# Nanobody design against the tail terminator

Target, the tail terminator: MREHADIRNNFADAVETFLALAPNVNLFGSVCRVAVEEVPQDWSLRTGPPLVTVHDDGGPEQWPIKRDATIRITVRARGSDLADRVARRVHGYLHDNRPPGVAHVFRNGGSVFVTARDTDTGADMASFTVPAAVRTIETV

Starting nanobody (numbered sequentially, not by an antibody scheme): QLQLVESGGGLVQAGGSMRLSCAASRNVDLYSMGWHRQAPGKQRELVAKIGSDIAIYADSVKGRFTISRDNTKNTVYLQMNSLKVEDTAVYYCAARDSQHFTRYWGQGTQVTVSS

The two are predicted to dock like this:
Amino acid sequence: MREHADIRNNFADAVETFLALAPNVNLFGSVCRVAVEEVPQDWSLRTGPPLVTVHDDGGPEQWPIKRDATIRITVRARGSDLADRVARRVHGYLHDNRPPGVAHVFRNGGSVFVTARDTDTGADMASFTVPAAVRTIETV
Amino acid sequence: QLQLVESGGGLVQAGGSMRLSCAASRNVDLYSMGWHRQAPGKQRELVAKIGSDIAIYADSVKGRFTISRDNTKNTVYLQMNSLKVEDTAVYYCAARDSQHFTRYWGQGTQVTVSS
């Protein structure tokens, strides 16, 4: 049996690993938190580190071989400067480094950085997208 | 309910070597496994991580530390050579289930490097 790999987790793990390295911990003053899709219930804008969430916005499929995906990275932080700086750091990393388990990361076709305010949390946000490809995996 | 138990820490002189072990309570073949450290008054930071194919190292330990895993024993190792006083920290084993994005931590083992 074949299914698509959960590309969100591969991206999230790579981003989490990158942000946990000392240069980034020193640069941002904390270990940025990474989550898939949802803002974690135990994360707080007031006391928490910057939060990075990973979404799969979907994309066309070549079953049973591969699927294209648009991966959205959203950073929430206190202040638009911090959100933007974390987002730009992650963006540069993902364009130079393919996350393990991802078939390809396309250098073109992603969105320009978008900034906003998250009304639910009050956080400043910065986000971007990265087009990628994922292969189907054999499952039991 | 994955449990991780670190061992092998202790006191060592600068320039010396030490090997840390992390025993997992269940099969971890599908997990990425890693070591993090936290020195007093500092944030926990990644030291080394190993998935199925590739090991990743912090720049401060490249060439001196080697992560490895023995999946038949559900155990991950950190070989630490040419130890420096700056390597003094509590070292934590970590596992990440890439299918469900669940993170597990051990309780930590103290490594103290004396001059």

All structures and effects on binding described here were computed from a model's assessment of the interface, and none was measured.

## Trial 1: Gln99→Ser

Gln99, in the binder's CDR3 loop, made a backbone hydrogen bond to target Asn9. Replacing it with serine was predicted to impair binding, so the starting design remained the reference, the best design so far. The variant could not be placed reliably on the target. Serine offers the same backbone groups as glutamine, so the original contact did not explain the loss.

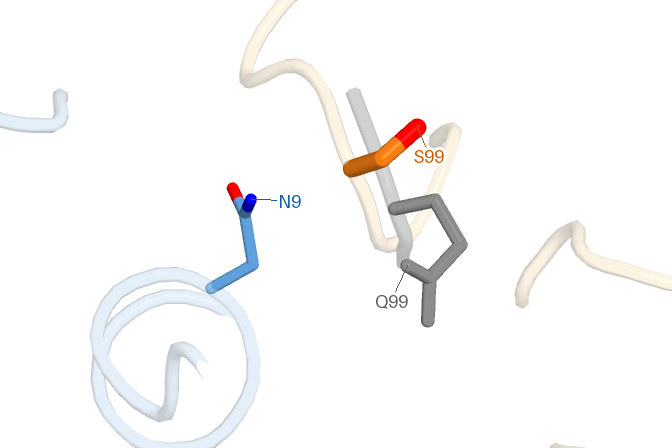
Gln99→Ser beside target Asn9, with the old side chain in gray, the new one in orange and the target in blue. In every panel, a dashed line is a polar contact in that particular model; the text follows the consensus of the predictions, so the two can differ.

## Trial 2: Ile56→Asn + Phe101→Leu

Binder Ile56, in CDR2, grazed target Thr17, while Phe101, in CDR3, rested against target Asn9, Ala12, Asp13, Val34 and Val36. The predicted effect of the pair was strongly negative, and no dependable binding geometry emerged. Leucine may have covered this partly nonpolar patch less well than the broad aromatic ring, although the two substitutions could not be separated.

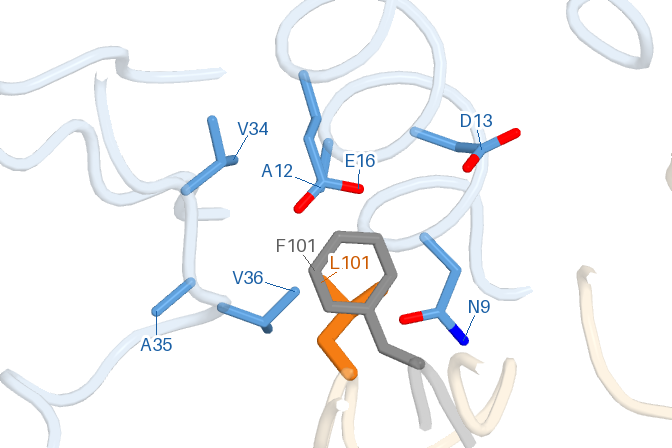
Phe101→Leu among target residues including Asn9, Ala12, Val34 and Val36.

## Trial 3: Arg96→Gly

Arg96 in the binder's CDR3 formed a salt bridge with target Glu16. Glycine here had a negative predicted effect and left the binder's position uncertain. Removing the side chain removed a positive partner for the glutamate, which was the likeliest cost.

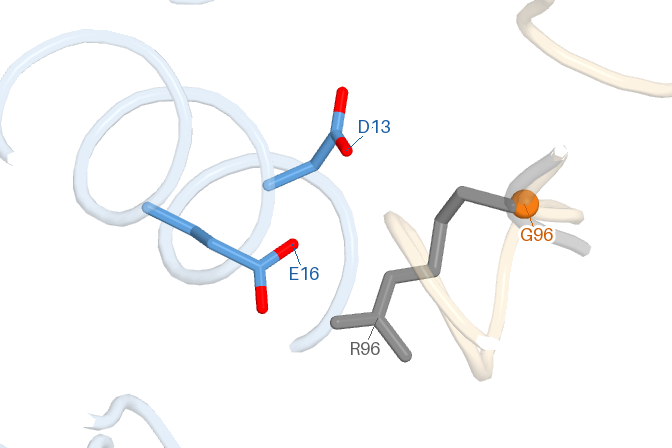
Arg96→Gly laid onto the reference pose, with target Asp13 and Glu16.

## Trial 4: Lys49→Asn

Binder Lys49, in CDR2, formed a salt bridge with target Asp13 and both hydrogen-bonded to and lay against target Thr17, one helical turn away. Asparagine was predicted to impair binding severely. Its contacts could not be assigned, but a short, neutral amide cannot form a salt bridge and probably could not span both residues.

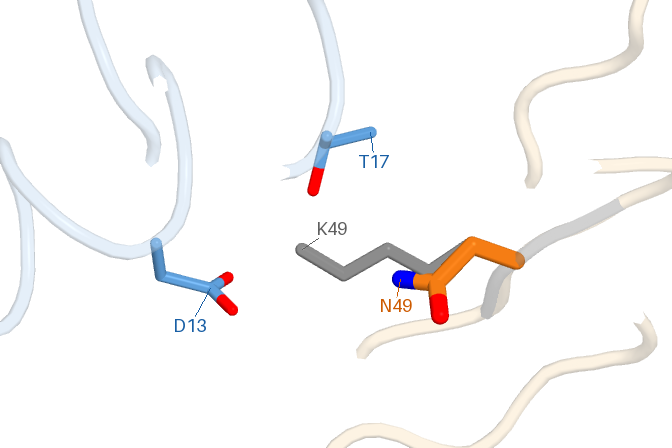
Lys49→Asn superimposed on the reference pose, near target Asp13 and Thr17.

## Trial 5: Lys49→Ser

Serine took the place of the same binder lysine, the partner of target Asp13 and Thr17. The predicted effect was strongly negative, with no trustworthy model of the complex. A hydroxyl can donate a hydrogen bond, but serine holds it close to the backbone, presumably too far from the groups that lysine reached.

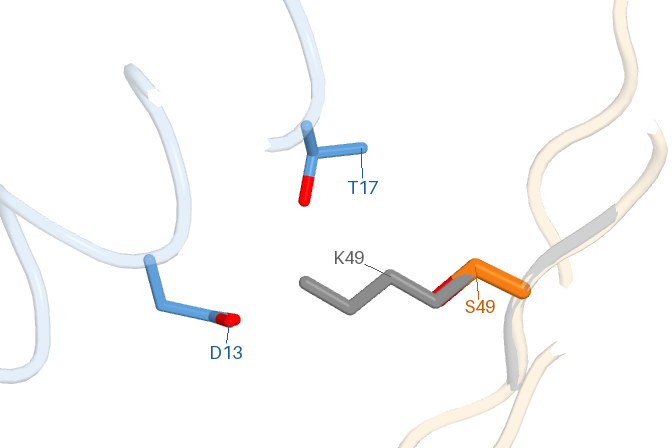
Lys49→Ser overlaid on the reference pose, with target Asp13 and Thr17.

## Trial 6: Lys49→Thr

This trial put threonine where binder Lys49 had engaged target Asp13 and Thr17. It was predicted to impair binding greatly, and the interface was left unresolved. Threonine adds a methyl group to serine's chemistry, but that extra nonpolar surface apparently did not make up for the missing length and charge.

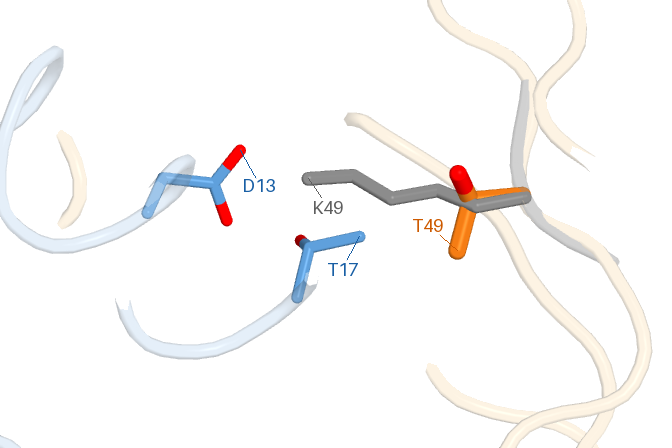
Lys49→Thr beside target Asp13 and Thr17, shown in the reference pose.

## Trial 7: Gln99→His

Histidine replaced binder Gln99, which had the backbone hydrogen bond to target Asn9. The predicted effect was negative, and the new contacts were uncertain. Since both a small residue and an aromatic one fell short, glutamine may have suited the loop's shape, though the contacts gave no direct explanation.

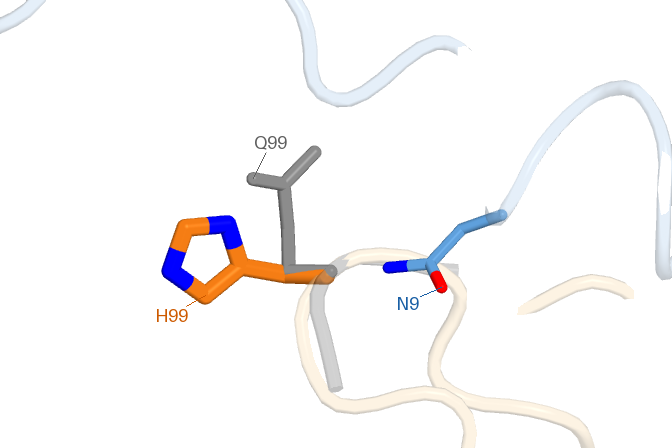
Gln99→His laid onto the reference pose, next to target Asn9.

## Trial 8: Gln99→Lys + Arg103→Asp

In the binder's CDR3, Gln99 made its backbone bond to target Asn9, and Arg103 formed a salt bridge with target Glu16. Together the substitutions were predicted to impair binding sharply, and the variant had no reliable placement. An aspartate facing Glu16 would turn attraction into repulsion, a plausible cause, but the lysine could also have contributed.

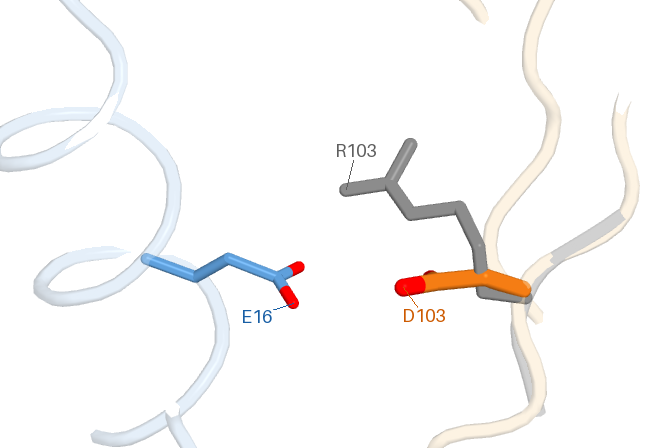
Arg103→Asp with target Glu16, superimposed on the reference pose.

## Trial 9: Ala58→Asp + Phe101→Pro

Binder Ala58, in CDR2, lightly brushed target Leu21, while Phe101 covered the patch between the target's helix and strand. The pair had a large negative predicted effect and yielded no credible arrangement of the complex. Aspartate would bring a charge near a hydrophobic leucine, and proline would remove the aromatic ring while constraining the backbone. Either could have been responsible.

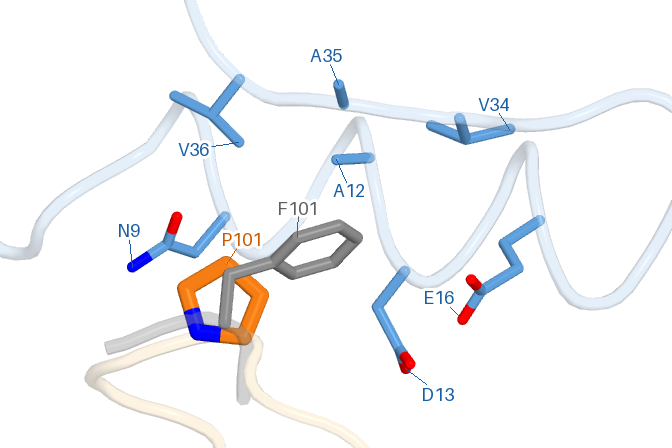
Phe101→Pro in the reference pose, with target residues including Ala12, Asp13, Val34 and Val36.

## Trial 10: Arg96→Lys

Binder Arg96, the salt-bridge partner of target Glu16, became lysine, which is also positively charged. This substitution was predicted to impair binding severely, and the lysine's contacts could not be established. Charge alone seemed insufficient, perhaps because arginine reaches farther and offers a flat group with several hydrogen-bond donors. The contacts did not explain why lysine fared worse than glycine.

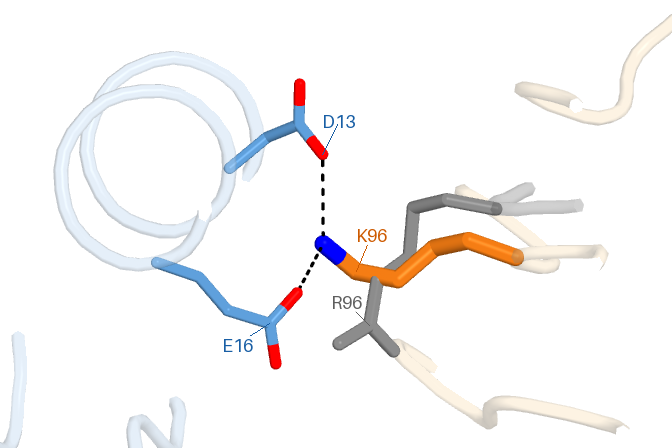
Arg96→Lys near target Asp13 and Glu16.

## Trial 11: Arg103→Asn

Arg103, the binder's other partner for target Glu16, was changed to asparagine. The predicted effect was negative, with the binding geometry in doubt. A shorter, neutral side chain would give up the salt bridge, so this single substitution suggested that Arg103 mattered even with Arg96 present.

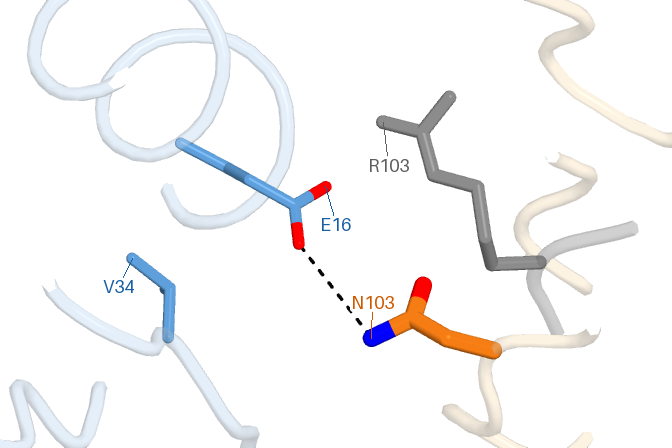
Arg103→Asn with target Glu16 and Val34.

## Trial 12: Ser32→His + Lys49→His

Binder Ser32, in CDR1, made marginal contact with target Asp13, while Lys49 held both Asp13 and Thr17. Introducing the two histidines was predicted to impair binding greatly. Neither could be located reliably against the target. Histidine is mostly uncharged at neutral pH and was probably a poor stand-in for lysine, while a ring at position 32 might have added crowding.

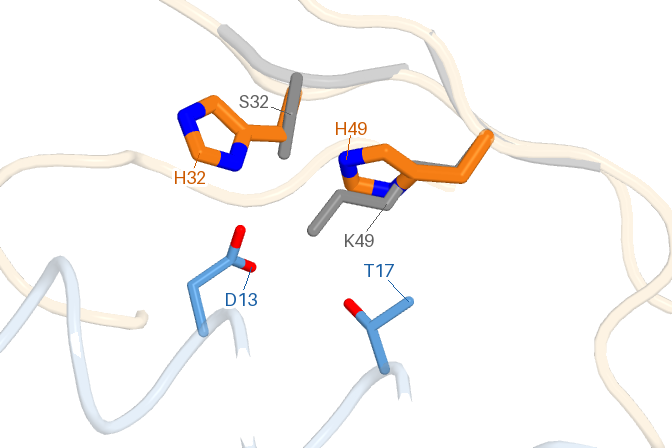
Ser32→His + Lys49→His overlaid on the reference pose, beside target Asp13 and Thr17.

## Trial 13: Lys49→His

Here histidine replaced only binder Lys49, opposite target Asp13 and Thr17, and Ser32 was retained. The predicted effect was again strongly negative, without a well-defined complex. This substitution was therefore sufficient for a large loss. Asparagine, serine, threonine and histidine all lack lysine's reach and dependable positive charge, the likely common cause.

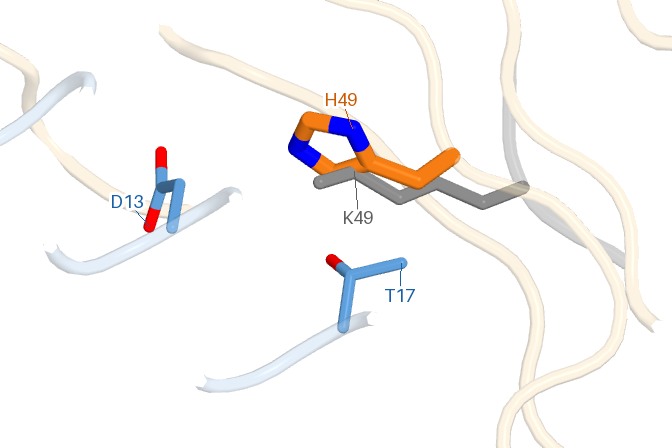
Lys49→His near target Asp13 and Thr17.

## Trial 14: His100→Asn + Phe101→Tyr

In the binder's CDR3, His100 just reached target Asn9, and Phe101 lay on the patch that included Ala12, Val34 and Val36. The combination was predicted to impair binding severely, and its contacts remained unclear. Tyrosine's hydroxyl may have been hard to accommodate against nonpolar side chains, but a cost from losing His100 could not be excluded.

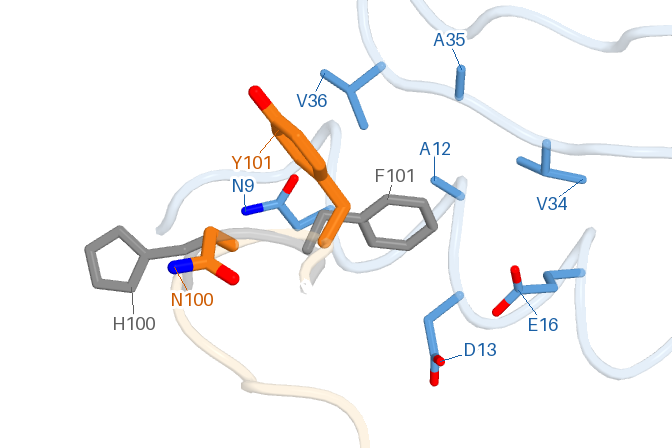
His100→Asn + Phe101→Tyr in the reference pose, with target residues including Asn9, Ala12, Val34 and Val36.

## Trial 15: Gly51→Asn + Ser98→Asn

Binder Gly51, in CDR2, had no consistent contact with the target, and Ser98, in CDR3, made a backbone hydrogen bond to target Asn9. The predicted effect was strongly positive, and both substitutions were carried forward in a new reference.

Asn51 made slight contact with target Asp13, while Asn98 kept the backbone bond to Asn9. These small differences did not account for so large a gain. Replacing a flexible glycine may have steadied CDR2, or Asn98 may have supported the shape of CDR3, but neither substitution was tested alone.

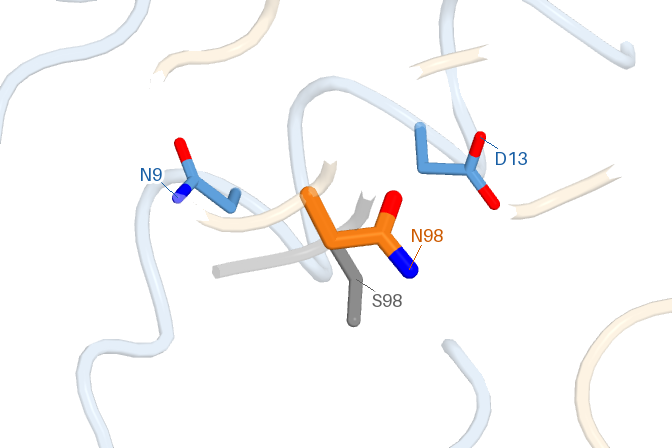
Ser98→Asn with target Asn9 and Asp13.

## Trial 16: Ser32→Thr + Arg103→Pro

In the new reference, binder Ser32 still skimmed target Asp13, and Arg103 still paired with target Glu16. Changing both was predicted to impair binding sharply, so neither substitution was kept. The variant's placement was uncertain. Proline would remove the salt bridge, as the other replacements of Arg103 would, and might also distort CDR3. Threonine's share of the loss was unknown.

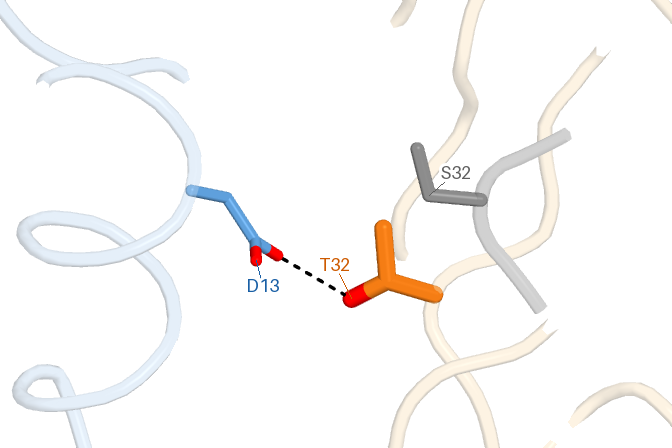
Ser32→Thr beside target Asp13.

## Trial 17: Ile56→His

Binder Ile56, in CDR2, sat against target Thr17 in the reference that carried Asn51 and Asn98. Histidine was predicted to improve binding, and this variant became the reference.

His56 preserved the contact with Thr17, and the differences appeared elsewhere. Binder Asn51 gained a hydrogen bond to target Asp13, while binder Arg96 added a salt bridge to Asp13 and settled against Glu16. Binder Gln99 lost its backbone bond to target Asn9. The flat, polar ring may have let the loops sit more favorably around the acidic residues, making the benefit indirect.

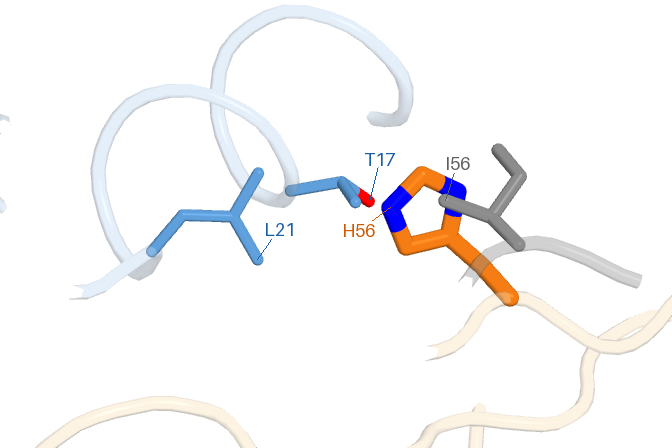
Ile56→His with target Thr17 and Leu21.

## The final design: Gly51→Asn + Ile56→His + Ser98→Asn

The best design overall combined these three substitutions. Relative to the start, their predicted effect on binding was strongly positive, although confidence in the modelled interface was only moderate.

Final sequence: QLQLVESGGGLVQAGGSMRLSCAASRNVDLYSMGWHRQAPGKQRELVAKINSDIAHYADSVKGRFTISRDNTKNTVYLQMNSLKVEDTAVYYCAARDNQHFTRYWGQGTQVTVSS

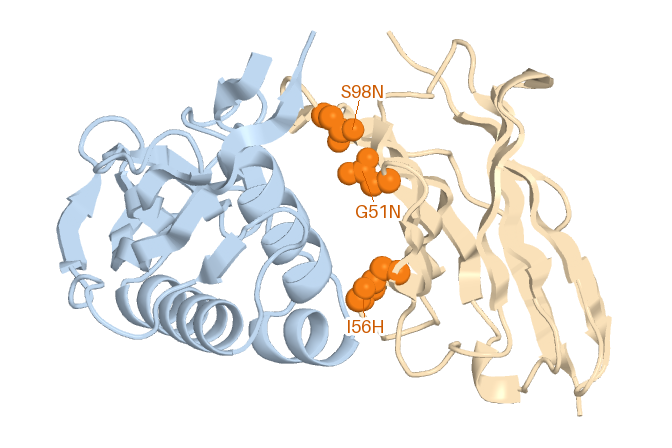
The final complex, with the target in pale blue, the binder in pale orange and the side chains of Asn51, His56 and Asn98 as orange spheres.

## What the predictions favored for this target

The predictions favored long, positively charged side chains facing the target's acidic helix. In the final design, binder Lys49 engaged target Asp13 and Thr17, and binder Arg96 bridged Asp13 and Glu16. Arginine was also preferred at binder position 103, although its salt bridge was not among the final contacts.

Nonpolar contacts flanked these charges. Binder Phe101 lay against target Asn9, Ala12, Asp13 and Val36, and every variant lacking it fared much worse, though each carried a second substitution. In the binder's framework, Leu46 contacted target Thr17, Ala20 and Leu21 and shared a backbone hydrogen bond with Ala20. Binder Gln43 met target Val25 and Gly29, and binder Glu45 met target Ala22. These framework positions were never varied.

The gains came from polar residues around this core: binder Asn51 near target Asp13 together with Asn98 near target Asn9, followed by His56 against target Thr17. The predictions argued against shortening or neutralizing Lys49, treating lysine as equivalent to Arg96, removing the positive charge of Arg103, exchanging Gln99 for serine or histidine and, less certainly, altering the ring of Phe101.